# Fitting a nanobody to a LexA DNA-binding domain

This site asks a binder to cover exposed aromatic and aliphatic side chains while accommodating the hydroxyls, basic groups and loop backbone around them. The target is a LexA repressor DNA-binding domain-containing protein from Bacillaceae, and the binder is a 120-residue nanobody.

Target sequence: MFYYEEEHISRADRMKKQEEEIYTIIKDFIMKNKYSPSILEITKKSSVASKSTVFAYMHRLKNKGLIDWKPGTPRSISLTTLTEKAQ

Starting nanobody: QVQLQESGGGLVQAGGSLRLSCAASGSVTRDMVFDWDRQAPGKQRELVATIAYDGLAFYADSVKGRFTISRDNAKNTVYLQMNSLKPEDTAVYYCNASEVDDDDSIISYWGQGTQVTVSS

Predicted starting complex, target first:
């Protein structure tokens, strides 16, 4: 059974804004500190309510080729385009 | 420790529908994010859809508007409803569960895959 809140233009806009927010938090953290934020640190800086939701946005960013991470390794988020430029 | 069992794959004519299921067992948590991925012969694995515990869902552009991911948290089961199927949707479909471990590492669990074949 499909149970969704009704899709609305403002919902789609909110999701796009939150995705961009998560990416910006990650990018700014890495550029400033030269290492990956933890997922908890991303969550605390964001308007998103939970780690699970942040993590879901991270999956979308990875699918778009904007970030990556190493499974099983903490603090392993990298910026795909920035990493390529730095080389 | 999580085990995933996919089902619902098969052969369908173009324009048809299929519903895939991924039953999760073991230590399933509220932090888990579930994905459906697919891989066609000779192609790279592609993320199809993602769902968080609260039902937040994302889709690849190639399936948006045709596929719907959902979850039944009481049954620990994730579904992929595939409508308006095209021959290019032909692939092995994989269920994946990911969680953030206590040390902030990301741990993933994979199913064995289920074949979807869409005939023209």
């Amino acid at each position: 059974m499909f149970y969704y809140e009704e899709e609305h233009i403002s919902r789609a806009d909110r999701m796009k804004k939150q995705e961009e927010e998560i990416y910006t938090i990650i990018k700014d953290f890495i550029m400033k500190n030269k290492y990956s934020p933890s997922i908890l640190e991303i969550t605390k800086k964001s308007s998103v309510a939970s780690k699970s939701t942040v993590f879901a946005y991270m999956h979308r960013l990875k699918n778009k080729g904007l970030i990556d991470w190493k499974p099983g390794t903490p603090r392993s988020i990298s910026l795909t385009t920035l990493t390529e430029k730095a080389q | 420790q999580v085990q995933l069992q996919e089902s619902g794959g098969g052969l369908v004519q173009a324009g048809g529908s299929l519903r895939l299921s991924c039953a999760a067992s073991g230590s399933v948590t509220r932090d888990m994010v579930f994905d459906w991925d697919r891989q066609a012969p000779g192609k790279q694995r592609e993320l199809v859809a993602t769902i968080a515990y609260d039902g937040l869902a994302f889709y690849a552009d190639s399936v948006k508007g045709r596929f719907t991911i959902s979850r039944d948290n009481a049954k620990n089961t994730v579904y992929l409803q595939m409508n308006s199927l095209k021959p290019e949707d032909t692939a092995v479909y994989y269920c994946n569960a990911s969680e953030v471990d206590d040390d902030d590492s990301i741990i993933s669990y994979w199913g064995q895959g289920t074949q979807v074949t869409v005939s023209s």

All structures and outcomes here are model predictions, untested by experiment. Numbering is sequential along each chain and follows no antibody scheme.

At the start, the binder's CDR1 and CDR2 lie along the target helix bearing F55, A56 and H59. CDR3 also covers target F55 and extends to I39, W69 and the loop around G72. Each variant is built on, and compared with, the best design so far, called the incumbent.

## 1. V33L

With V33L, the predicted interaction is undisturbed. Leucine at this CDR1 position rests against the same target residues as valine, F55, A56 and H59, and binder D35 gains a contact with H59. The site seems to accept one more carbon without rewarding it, so the incumbent keeps valine.

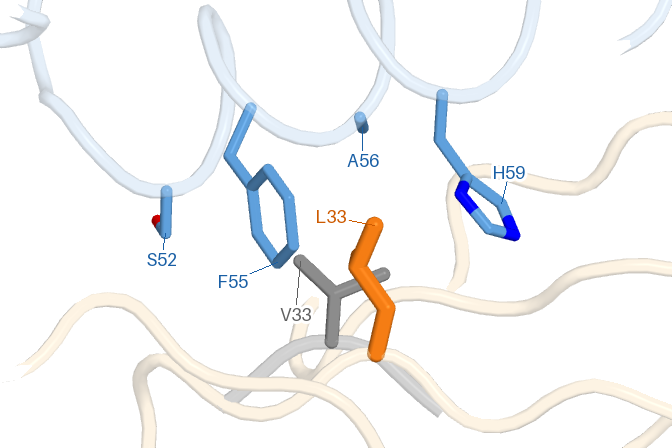
V33L near target F55, A56 and H59, with the old side chain gray, the new one orange and the target's residues blue. Only one of the repeated predictions is pictured each time, with dashes for its possible hydrogen bonds; a bond that most other predictions lack is treated as absent in the text.

## 2. R30L + D54G + I106L

If R30L + D54G + I106L were made, binding would probably be compromised. In the incumbent, binder R30 and D54 only graze target S52 and T53, respectively, whereas I106 in CDR3 nestles against I39, F55 and W69. The variant cannot be placed reliably and is dropped. Reshaping residue 106 is a plausible cause, but the three replacements cannot be separated.

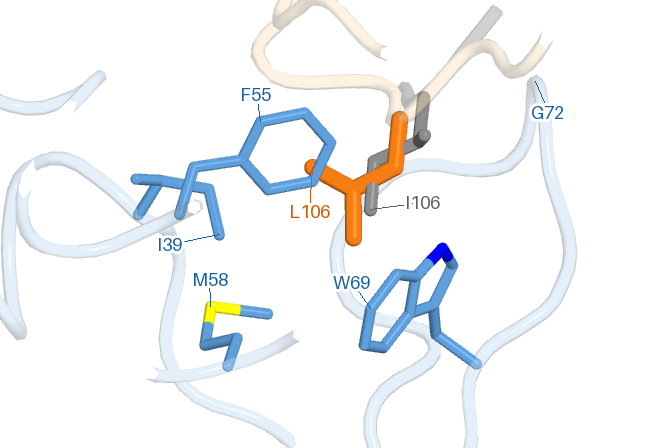
I106L among target I39, F55, W69 and G72.

## 3. E99N

The model says E99N leaves the interface intact. Glutamate and asparagine both just brush target F55 from CDR3, so the charge appears to matter little here. Binder F58 loses its contact with target M15 at no evident cost. The incumbent stands.

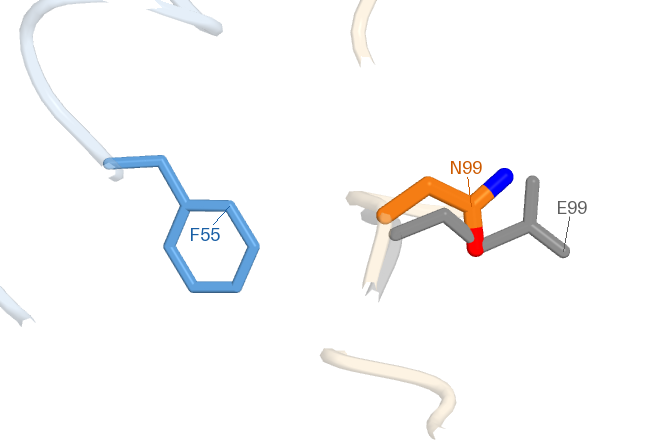
E99N beside target F55.

## 4. T50N

Against the incumbent, T50N is predicted to leave binding about unchanged. Threonine in CDR2 sits against target A56 and H59, while the more polar asparagine only skims H59. Binder F58 also loses target A56, but binder D104 gains a salt bridge to target K51. These shifts may offset one another, and threonine stays.

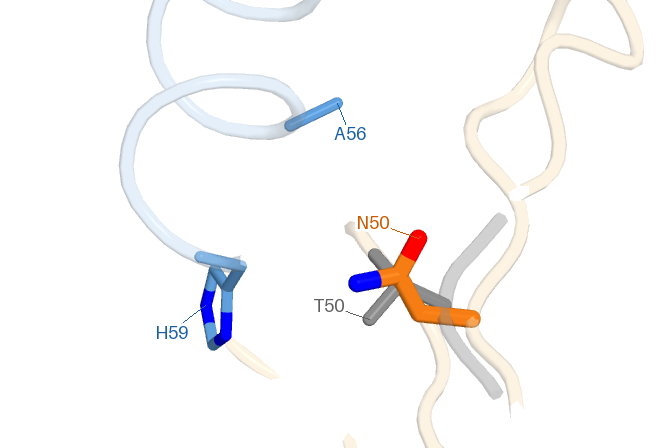
T50N next to target A56 and H59.

## 5. V33T

Versus the incumbent, V33T is probably the weaker binder. No dependable pose emerges, and it is set aside. Threonine has nearly valine's shape, but puts a hydroxyl in place of a methyl where the binder covers target F55, A56 and H59. Since leucine is tolerated, the likely cost is burying a polar group without a good partner.

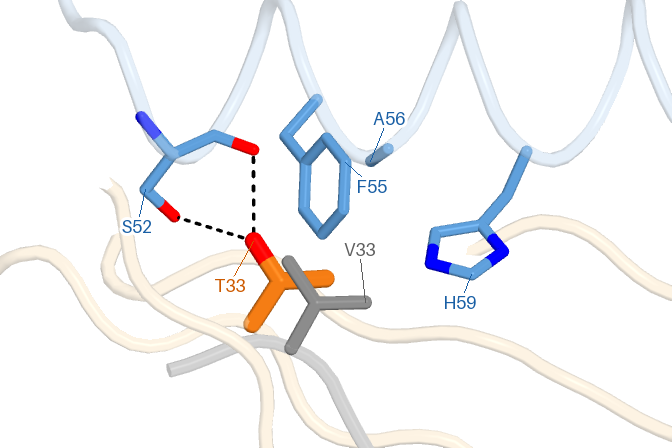
V33T facing target F55, A56 and H59.

## 6. D104S

Predicted binding deteriorates after D104S. The CDR3 aspartate lies against target S38 and hydrogen bonds to the backbone of I39, whereas the serine variant has no well-defined placement. A carboxylate is a good acceptor for exposed backbone NH groups, and the shorter, neutral serine may be a poor substitute. Aspartate is retained.

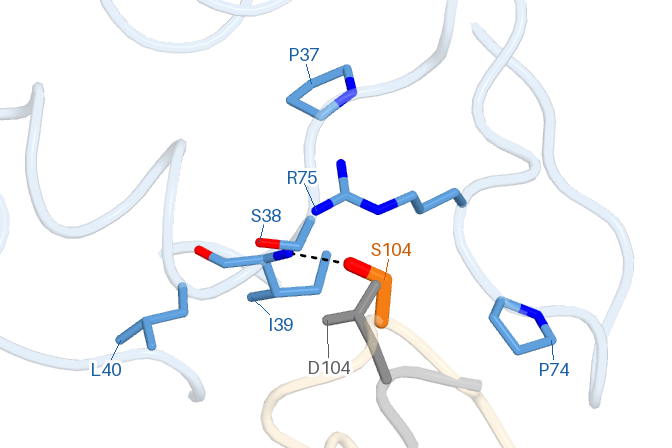
D104S near target S38, I39, P74 and R75.

## 7. D54N

D54N has no appreciable effect on the modelled interaction. Aspartate and asparagine are similar in length, and each makes only glancing contact with target T53 from CDR2. At this reach, charge seems unimportant. The incumbent is unchanged.

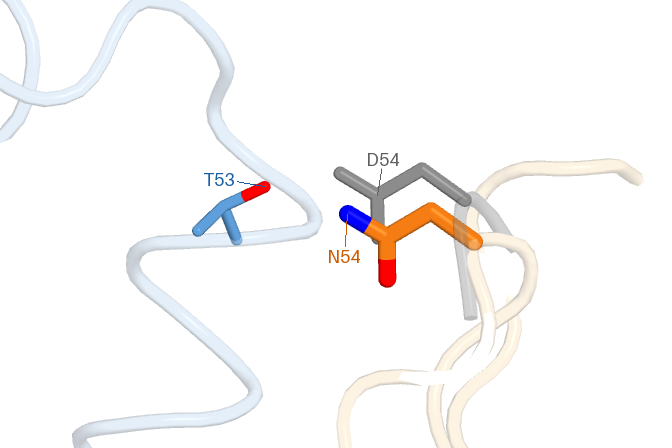
D54N beside target T53.

## 8. R30K

If R30K were made, binding would probably be much the same. Lysine preserves the positive charge in CDR1 and, like arginine, hardly reaches target S52. Exchanging basic residues at the rim offers no apparent gain, so the starting design remains the incumbent.

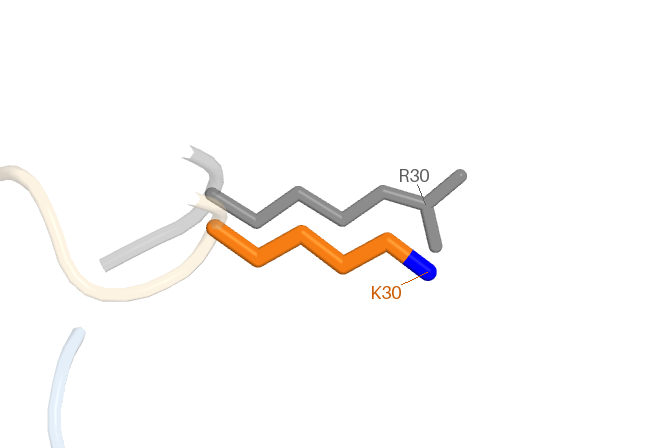
R30K, with no target residue close enough to be drawn.

## 9. D54E

The model says D54E strengthens the interface. Where aspartate only grazes target T53, glutamate hydrogen bonds to both S50 and T53. The extra methylene probably brings the carboxylate within range of these hydroxyl-bearing residues. Read alongside the neutral result for asparagine, this suggests that reach is the limitation. D54E enters the incumbent.

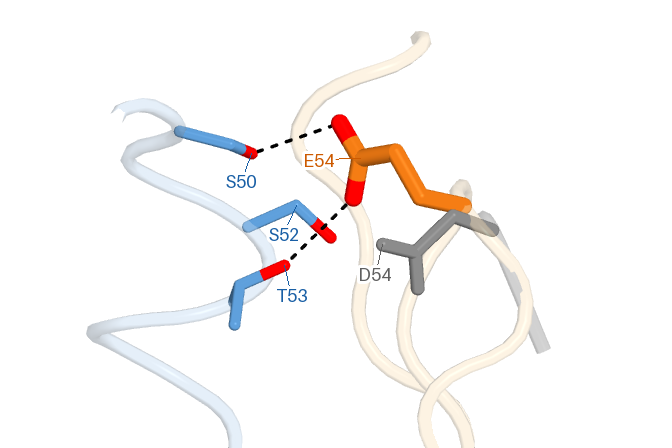
D54E near target S50, S52 and T53.

## 10. A52T + V100F + I106T

Against the incumbent, A52T + V100F + I106T is predicted to give a far poorer binder. Binder A52 in CDR2 lies just off target S52, T53 and A56, while V100 and I106 share the hydrophobic surface of target I39 and F55. The variant has no trustworthy pose and is discarded. Added bulk at 52 or 100 could crowd the target, and residue 106 becomes smaller and more polar, but no single cause can be assigned.

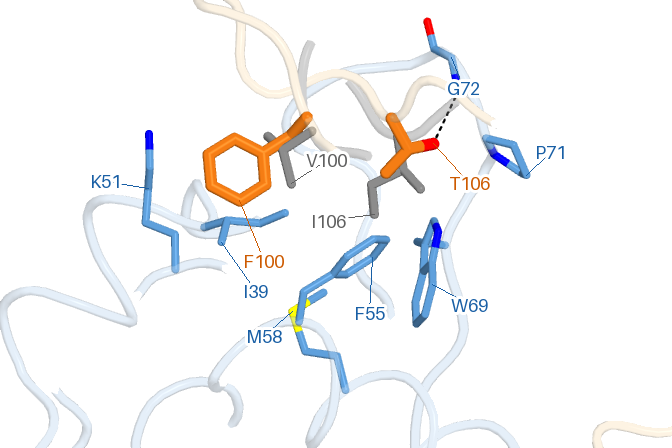
I106T and V100F around target I39, K51, F55 and W69.

## 11. F58A

Versus the incumbent, F58A is probably a much weaker binder. The CDR2 phenylalanine spans target M15, A56, Y57 and R60, a broad surface that suits an aromatic ring. Alanine's methyl cannot cover it, which may explain why the model finds no settled complex. Phenylalanine stays.

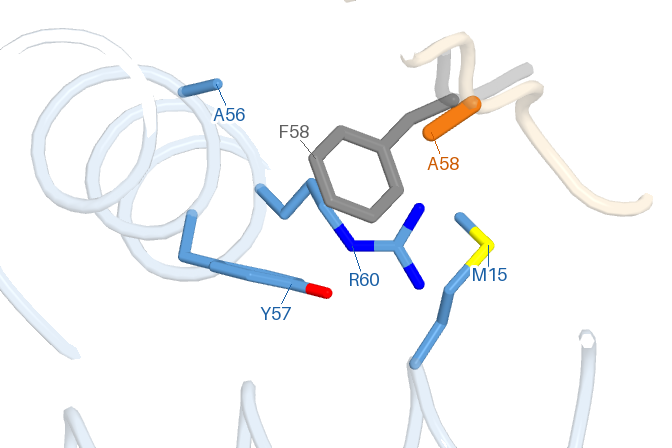
F58A opposite target M15, A56, Y57 and R60.

## 12. I106K

Predicted binding deteriorates sharply after I106K. Isoleucine fits against target I39, F55 and W69 while its backbone hydrogen bonds to that of G72. The lysine variant cannot be docked with confidence and is dropped. A long, charged side chain is presumably costly to accommodate in this hydrophobic recess.

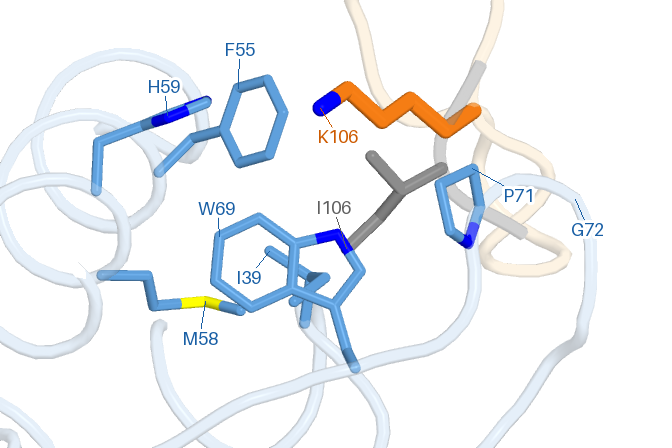
I106K among target I39, F55, W69 and G72.

## 13. Y59F

With Y59F, the computed interaction is essentially undisturbed. Binder Y59 in CDR2 has a backbone hydrogen bond to target R60, and phenylalanine retains only a faint contact there. Removing a side-chain hydroxyl does not directly explain that change, but neither hydroxyl nor bond appears essential. The incumbent keeps tyrosine.

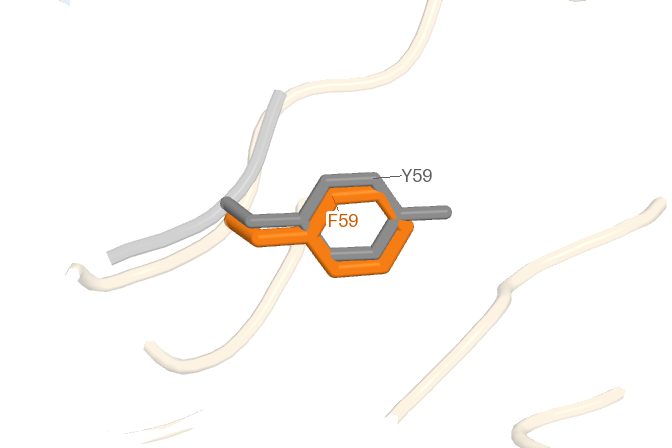
Y59F, with no target residue near enough to be shown.

## 14. A52T + L56I + I106T

If A52T + L56I + I106T were made, binding would probably be severely compromised. Binder L56 in CDR2 rests on target M15 and Y57, and isoleucine moves its branch closer to the backbone. With no reliable pose, the new contacts are unknown, and the variant is rejected. It shares A52T and I106T with variant 10, which casts suspicion on that pair without distinguishing between them.

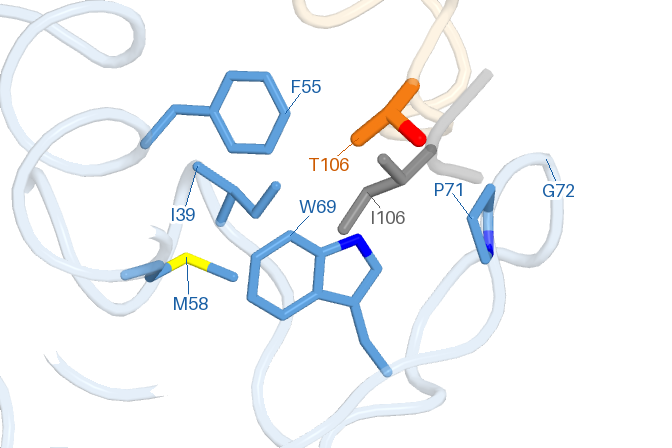
I106T near target I39, F55, W69 and G72.

## 15. S105R

The model says S105R strengthens the interface. Serine in CDR3 lies along target G72, T73 and P74. Arginine gives up T73, keeps G72 and P74, and adds a hydrogen bond to the G72 backbone, while binder D104 gains contact with P74. A long side chain ending in hydrogen-bond donors plausibly suits a loop that offers a proline ring and exposed carbonyls. S105R joins D54E in the incumbent.

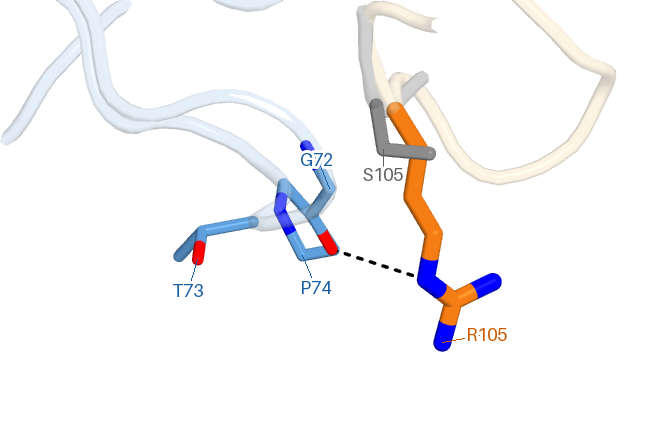
S105R along target G72, T73 and P74.

## 16. Y59V + E99L + I106T

Against the incumbent, Y59V + E99L + I106T is predicted to give a better binder. Binder T106 loses isoleucine's contact with target I39, but keeps F55, W69 and the backbone pairing with G72, and adds a hydrogen bond to the G72 backbone. V59 has no persistent target contact, and L99, like glutamate, merely brushes F55. Elsewhere, binder D31 loses a salt bridge to target K51, and binder Y53 a backbone hydrogen bond to target S52.

The new bond is an attractive explanation, but none of the replacements is isolated, and all three are carried forward. Threonine is evidently acceptable at 106 in this setting, which shifts suspicion for variants 10 and 14 toward A52T without proving it responsible.

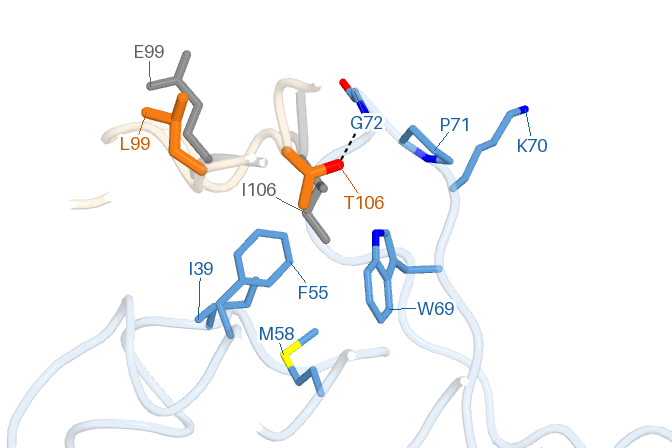
I106T and E99L around target I39, F55, W69 and G72.

## 17. V33F

Versus the incumbent, V33F is probably a far weaker binder. Phenylalanine keeps target F55 but loses A56 and H59. Binder D35 loses its hydrogen bond to target H59, and binder L47 and T50 lose N63 and A56, respectively. New contacts from binder R30 and D31 to target S52 and K51 do not compensate. The ring seems too large for a space that takes valine or leucine, shifting the binder on the helix. Valine stays.

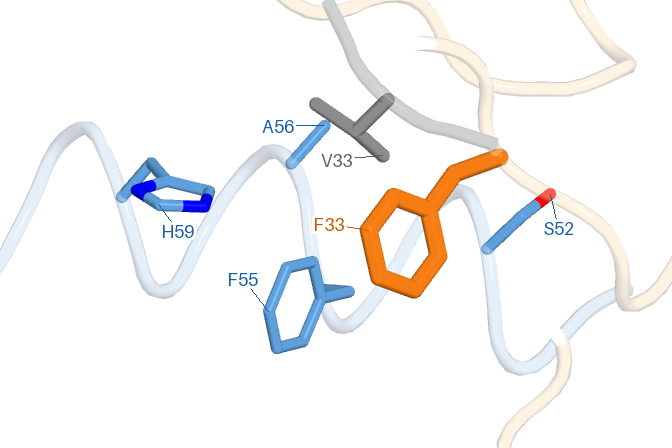
V33F facing target S52, F55, A56 and H59.

## 18. R105G

Predicted binding falls steeply after R105G. Glycine is left with a slight touch on target G72, losing arginine's hydrogen bond and its contact with P74. Binder D104 gains contact with target I39, but binder V33 loses H59. Removing the side chain probably both uncovers the target loop and loosens CDR3. Arginine is retained.

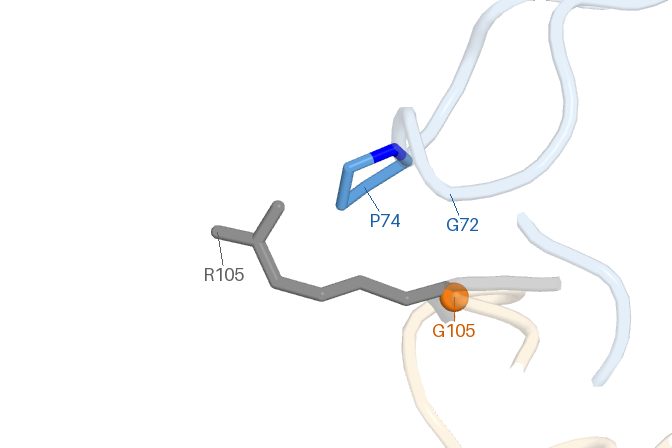
R105G beside target G72 and P74.

## 19. L56W + D104R + R105K

With L56W + D104R + R105K, the modelled interaction is badly undermined. No credible pose remains, and the incumbent stands. Tryptophan adds bulk where binder L56 meets target M15 and Y57, and lysine removes the guanidinium at 105. D104R reverses the charge of a residue that hydrogen bonds to the backbone of target I39 and R75. The D104S result makes that reversal a reasonable suspect, though any of the three could contribute.

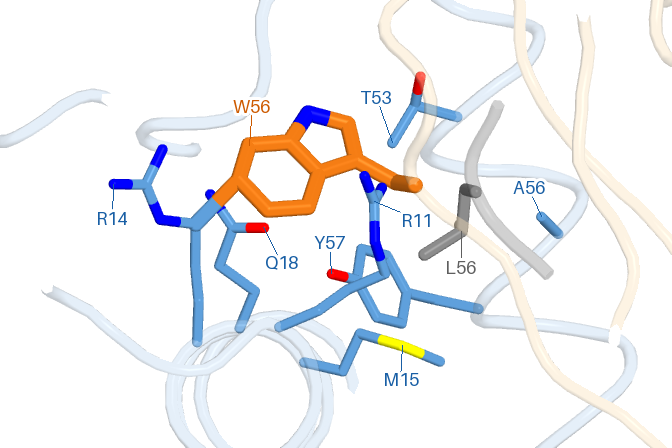
L56W near target R11, M15, T53 and Y57.

## The final design

The best design overall is variant 16, which carries D54E + Y59V + E99L + S105R + I106T. It is predicted to bind far better than the starting nanobody, and the model is moderately confident of its interface.

Final sequence: QVQLQESGGGLVQAGGSLRLSCAASGSVTRDMVFDWDRQAPGKQRELVATIAYEGLAFVADSVKGRFTISRDNAKNTVYLQMNSLKPEDTAVYYCNASLVDDDDRTISYWGQGTQVTVSS

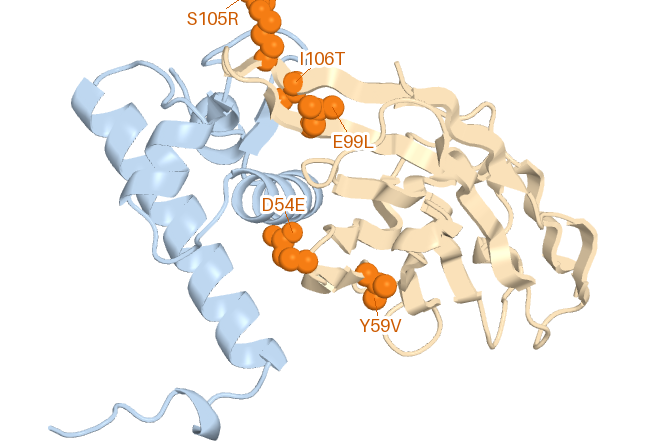
The final complex, with the target pale blue, the binder pale orange and the side chains that differ from the start as orange spheres.

## What this target wants from a binder

Along the target's central helix, the predictions favor hydrophobic side chains of the appropriate size. Binder position 33 takes valine or leucine against target F55, A56 and H59, and position 58 favors a broad ring over M15, A56 and R60. Binder D35, L47, T50, L56, S98 and V100 supply supporting contacts, though only T50 is varied alone, and it tolerates asparagine.

Around that core, the predictions favor polar groups that can reach a partner: glutamate at binder 54 for target S50 and T53, aspartate at 104 for the I39 and R75 backbone, and arginine at 105 for G72 and P74. Position 106 suits a compact, branched residue against target F55 and W69, either isoleucine or threonine, the latter supported only in combination. Binder positions 30, 59 and 99 appear permissive toward the single replacements tried.

The predictions argue against a polar or aromatic residue at binder 33, truncation at 58 or 105, loss of the carboxylate at 104, and lysine at 106. Extra bulk at 52, 56 or 100 also calls for caution, although that evidence comes only from combined replacements.